User: How does an antibody grip a helix that mixes charged, polar and greasy side chains? That is the problem at this site on pyridoxamine 5'-phosphate oxidase from Clavibacter.

Target: MTREGSTEYLTPEQCLALLRQRSVGRMAFVADGRIELFPVDYAVVAGAIRIHNSGGTKQAAFDRGQDVVFEVDEPGPIETWSVVVRGVARLVPDGAPAAPRLAPASTDLGRSHRVEIARVVMTGRLFGAPQHPVPVAPVHPVA

Starting antibody Fv: VH: QVQLVQSGAEVKKPGASVKVSCKAFGYTFTDADIHWVRQAPGQGLEWVGWINPEDGETNYAQKFQGRVTMTRDTSISTAYMELSRLRSDDTAVYYCARVDELDPDNEIWGQGTMVTVSS VL: DIQMTQSPSSVSASVGDRVTIACRASESILGFLNWYQQRPGKAPQLLIYAADELASGVPSRFSGSGSGTDFTLTINSLQPEDFATYYCQQFRSSSETFGGGTKLEIK

Here is the predicted structure of the unmutated complex.
């Protein structure tokens, strides 16, 4: 018996909507010849992704803009979605509007800089969850 | 200032066609899709379709497939919706809307165009 | 096509009331739902994006919630300017359908 899932590609609008429903993702980039990967808190602001808890991340990597890959996913009982964002991460000046969905997730309130990913290209996918051999779930993705 | 300005009201007989225009101001016309939505008198909103002004790609609601054609002229930043073989139940206000997939707060609607189909 | 069912079709309420408007999709649309406000004689305006995100300039007395098939719009302290018709719209499919609307009358 084969288990089957279905895969659907998401529009940019659907990708943005899914990203707004979560607040934690993973950001990867190359620094000093090494691939770095960090979990980050984020929010979507005016079509950009703003990273809230970058205070533990090396600030110099972002002074001149840094190519990054950013990913968010959510497994579910019927469907899983994943959004991969490619763009340029850069320090955001103090006084930029605070992202409305970012709650202070940590007590590190002294941070003066936030990272923003701009010029984004998004790839979104919706998968059916793996099924046992007698499938009863719809094949249609719901995103 | 960003705005969409639509052509004026039209009165048509059944069986005719109507072409409504939607001219964009204050932004780069090819950066966002144009959606068309209609509203019959006293009724709800009904999505008709969209056009991507960059390449002319369209997507139409099933109900209108075969009767609607959406086009654009990028040299004058104008989108068009043409509906053929008009019936009295096509009487509605037709709206165009600019929909920005990356920033939903940039959604802008035209003022609407009343199309009346009467025998 | 995904059918969107709104309830109630109309509601009368007093200034200061809490009003809840429901929208149900015929199949799951995850969170791919917008709410629009249309005042008489005006074009619709985006009120809430992606089920729960307030559009710019929308007062905090408005809120949206839900996922899957069942969604609600809530107005916590109704004001006279909230007299309007409200529509939900799904963008799960390429054929983006609207609900039938809910007319809110201030009494």

Advisor: It has to cover nonpolar surface while leaving polar groups access to water or a partner. All structures and outcomes here come from computation, not experiment. HC and LC mark the antibody's heavy and light chains, each numbered sequentially; residues without a chain label are the target's.

User: LC R92, in CDR-L3, forms a salt bridge with E8 and a backbone hydrogen bond to Q14. Would LC R92L be predicted to bind less well than the start?

Advisor: Yes, far less well, and no reliable pose emerges. Leucine cannot pair with E8, which probably explains the loss. The start remains the running best.

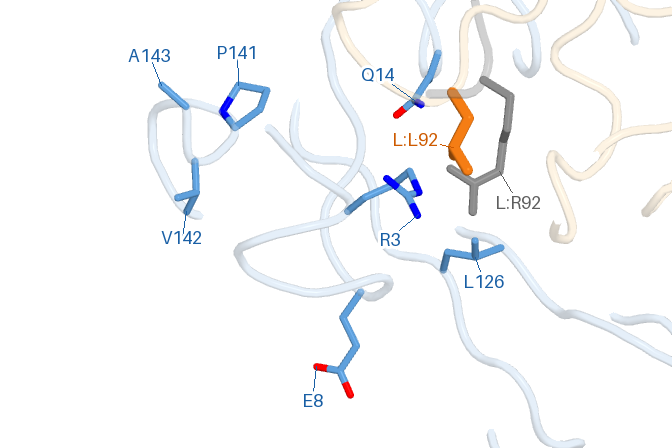
LC R92L is shown with E8, Q14 and L126, with the old side chain gray, the new one orange and target residues blue. Here and below, any dashes link polar atoms that lie close in one sampled model; the text goes by what most predictions agree on, which may be fewer bonds.

User: Framework residue LC Y49 rests against R20. How does LC Y49F stack up on predicted binding?

Advisor: Roughly level, so it is not kept. The phenylalanine lies against E13, L16 and A17 instead, while HC P104 gains L16 and HC E101 loses its packing with E13. These exchanges seem to cancel out.

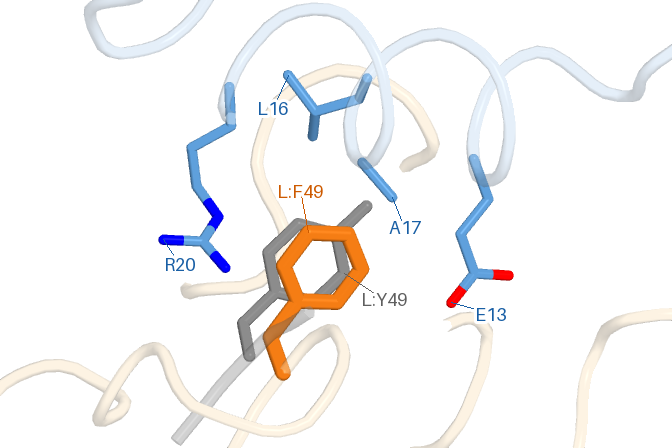
LC Y49F is shown with E13, L16, A17 and R20.

User: LC F32, in CDR-L1, covers Q14, A17 and L18 on the helix. Does LC F32Y make a better predicted binder?

Advisor: No, a far worse one, which cannot be placed with confidence. The only addition is a hydroxyl, so this spot likely has no room or partner for one.

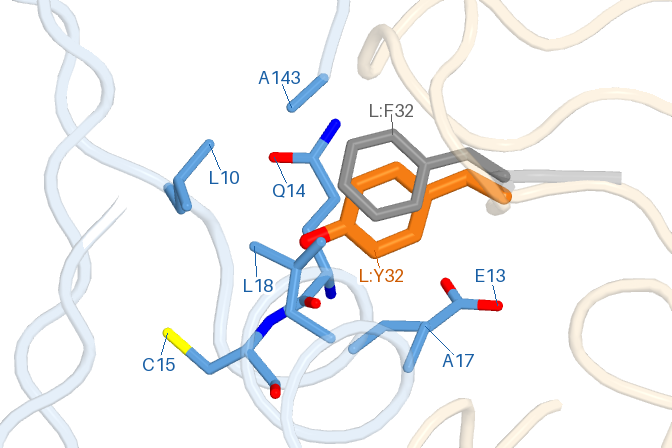
LC F32Y is laid onto the earlier pose beside L10, Q14, A17 and L18.

User: HC D103, in CDR-H3, touches the loop residue A46. What is the predicted effect of HC D103H on binding?

Advisor: Positive. The pose shifts, and histidine hydrogen-bonds to the backbone of A46. Its ring can donate a hydrogen bond, which a charged aspartate cannot, and that may be the advantage. This becomes the running best.

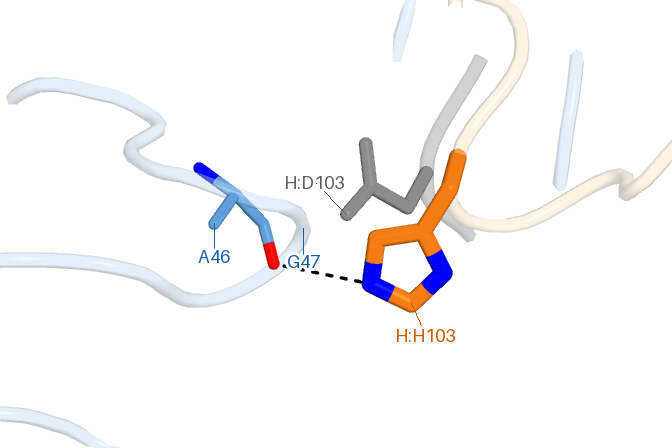
HC D103H is shown with A46 and G47.

User: Nearby, HC E101 lies against P12 and E13. Would HC E101L be expected to bind less well than the running best?

Advisor: Yes, by a wide margin. Leucine retains only P12, the pose moves, and HC H103 loses its bond to A46. The glutamate may help position CDR-H3, despite sharing a charge with E13.

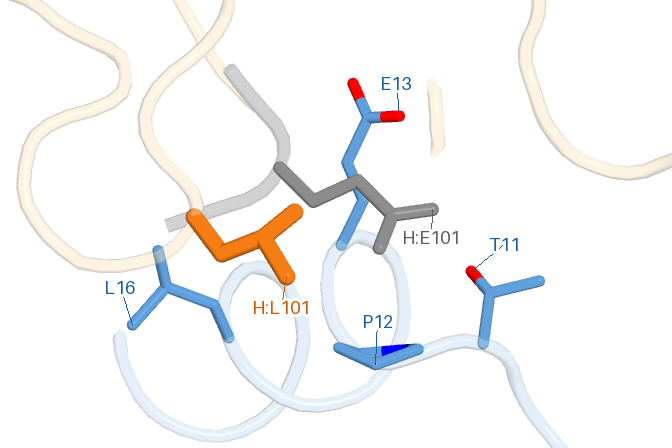
HC E101L is shown with P12, E13 and L16.

User: LC S28 grazes E79, and LC F32 covers Q14, A17 and L18. How does LC S28N with LC F32N compare on modelled binding?

Advisor: Far behind the running best, with no dependable pose. Swapping a broad nonpolar ring for a small amide is the likelier cause, though the pair does not separate the edits.

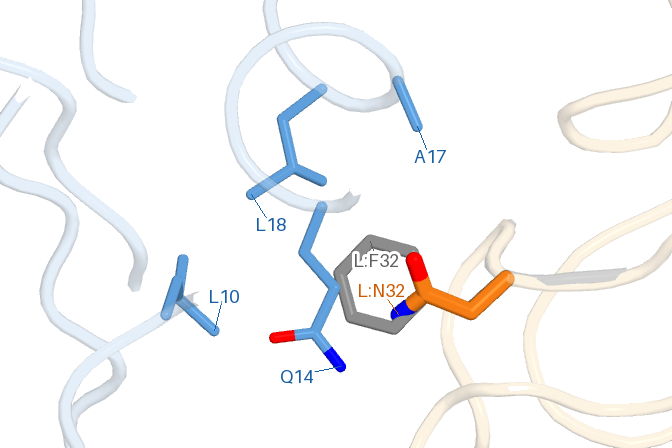
LC F32N is overlaid on the earlier pose with L10, Q14, A17 and L18.

User: HC L102 lightly brushes P12, L16, G47 and M122. Does HC L102H improve predicted binding?

Advisor: No, it is about the same. In a shifted pose, histidine meets P12, LC Y49 bonds to the A17 backbone, and HC P104 touches E13. HC E101 trades its packing with E13 for a bond between their backbones, and HC H103 loses its bond to A46. Gains apparently offset losses, and leucine stays.

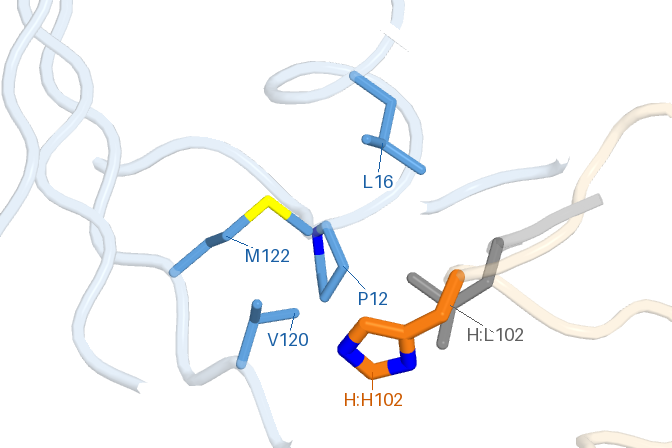
HC L102H is shown with P12, L16, V120 and M122.

User: LC N34 just reaches E13. LC F91 presses against E13, Q14 and A17, and its backbone bonds to Q14. What is the computed effect of LC N34Q plus LC F91N on binding?

Advisor: Negative, strongly so, and the placement becomes uncertain. Losing the aromatic cover over the helix is a plausible reason, but the longer glutamine may contribute.

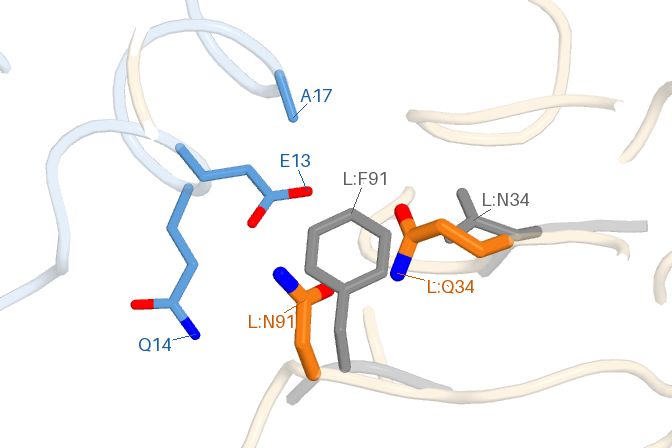
LC F91N and LC N34Q are shown with E13, Q14 and A17.

User: LC G31 has no consistent target contact, and LC E53, in CDR-L2, leans on R20. Would LC G31P with LC E53N be predicted to bind less well?

Advisor: No, better, and both edits join the running best. The pose adjusts, with proline settling against L18 and Q21 while asparagine only skims R20. Proline adds nonpolar surface and may stiffen CDR-L1, but neither edit can be credited alone.

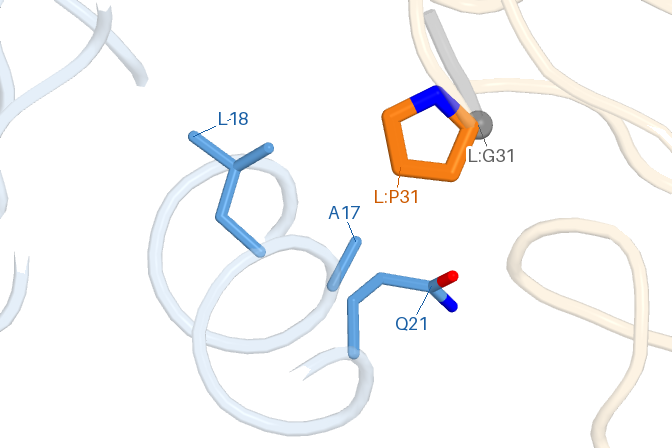
LC G31P is shown with A17, L18 and Q21.

User: HC L102 now sits against L16, and LC F32 reaches L10 as well as Q14, A17 and L18. Where does HC L102N with LC F32Q stand on predicted binding?

Advisor: Far behind, without a trustworthy pose. Both edits put amides where nonpolar side chains meet target leucines, so either could be costly.

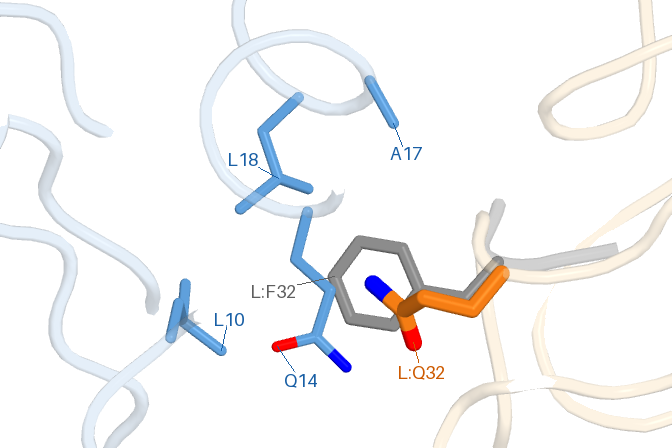
LC F32Q is superimposed on the earlier pose near L10, Q14, A17 and L18.

User: LC N34 still makes only glancing contact with E13. Does LC N34W make a better binder in the predictions?

Advisor: No, a worse one. Tryptophan does pack against E13, so the contacts do not explain the drop. Its bulk may be hard to fit where the heavy and light chains meet.

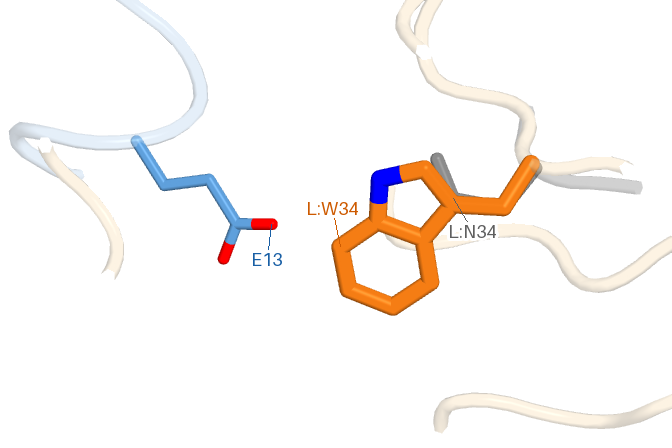
LC N34W is shown with E13.

User: LC P31 contacts L18 and Q21. LC R92 now pairs with E8 and E79, and its backbone still bonds to Q14. How are LC P31I and LC R92I together expected to affect binding?

Advisor: Negatively, by a large margin, leaving no clear pose. As with LC R92L, lost charge pairing is a likely cause, although removing the proline may also matter.

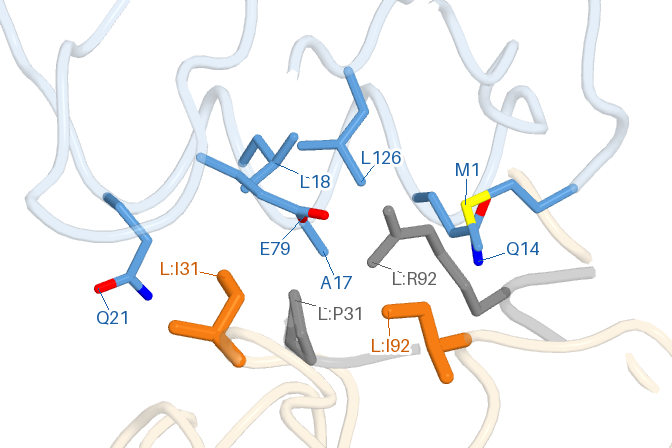
LC R92I and LC P31I are shown with Q14, L18, Q21 and E79.

User: LC E96, in CDR-L3, lies near E13 in the starting design but has no stable contact now. Would LC E96R be predicted to bind less well than the running best?

Advisor: No, it would bind better in the model, and the edit is carried forward. Arginine forms a salt bridge with E13, so the charge reversal probably supplies an attraction that glutamate cannot. HC E101 also gains a hydrogen bond to the E13 backbone, while coming close to that residue's negative charge.

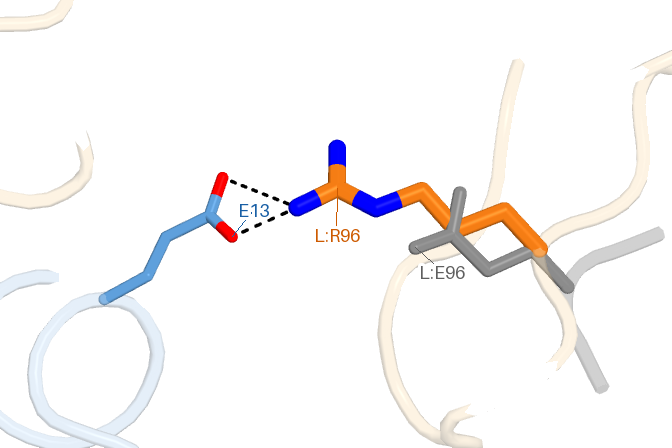
LC E96R is shown with E13.

User: LC L30 touches the strand residue L126, and LC N53 now rests on R20. How does LC L30P with LC N53W stack up on computed binding?

Advisor: Behind the running best. The pose shifts, proline loses L126, and tryptophan lies against R20 and V44. HC L102 moves from L16 to V120, HC P104 picks up L16, and HC H103 meets G47. HC E101 and HC H103 both lose their bonds to the target backbone. The new packing apparently fails to repay these losses, and either edit could be responsible.

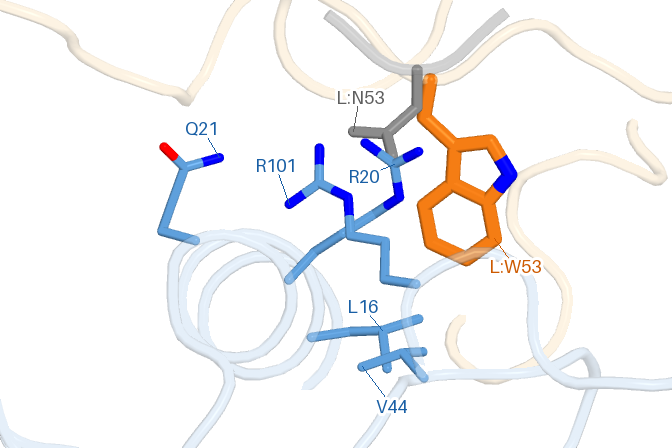
LC N53W is shown with R20, Q21 and V44.

User: Which design ranks highest overall?

Advisor: The one carrying HC D103H, LC G31P, LC E53N and LC E96R. It is predicted to bind far better than the start, and its interface is modelled with confidence.

Its sequence: VH: QVQLVQSGAEVKKPGASVKVSCKAFGYTFTDADIHWVRQAPGQGLEWVGWINPEDGETNYAQKFQGRVTMTRDTSISTAYMELSRLRSDDTAVYYCARVDELHPDNEIWGQGTMVTVSS VL: DIQMTQSPSSVSASVGDRVTIACRASESILPFLNWYQQRPGKAPQLLIYAADNLASGVPSRFSGSGSGTDFTLTINSLQPEDFATYYCQQFRSSSRTFGGGTKLEIK

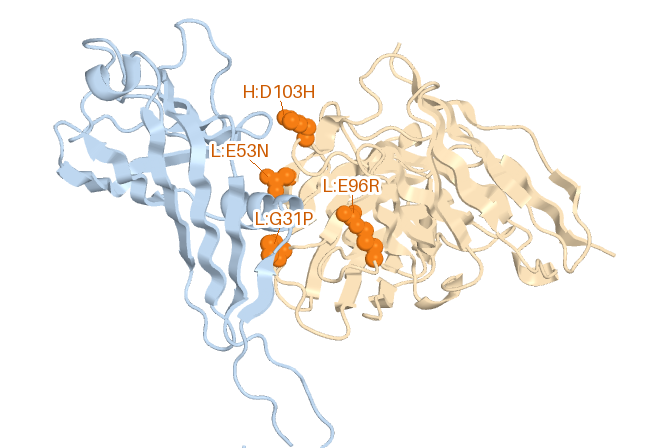
The whole final complex shows the target in pale blue and the binder in pale orange, with side chains that differ from the start as orange spheres.

User: What does this target want from a binder?

Advisor: The predictions favor a nonpolar center with positive charges beside it. LC F32 and LC F91 cover the helix around Q14 and A17, LC P31 extends that cover over L18 and Q21, and LC L30 reaches L126. Of these, only LC F32 is tested alone; the evidence for the others, and for LC N53 beside R20, comes from paired edits. LC R92 and LC R96 supply the positive partners for E8 and E13. In CDR-H3, the predictions favor polar side chains that bond to the target backbone, HC E101 at E13 and HC H103 at A46.

There is some latitude at LC Y49, which tolerates phenylalanine, and at HC L102, which tolerates histidine. The predictions argue against polar replacements for LC F32, even tyrosine, against aliphatic replacements for LC R92 or HC E101, and against tryptophan in place of LC N34.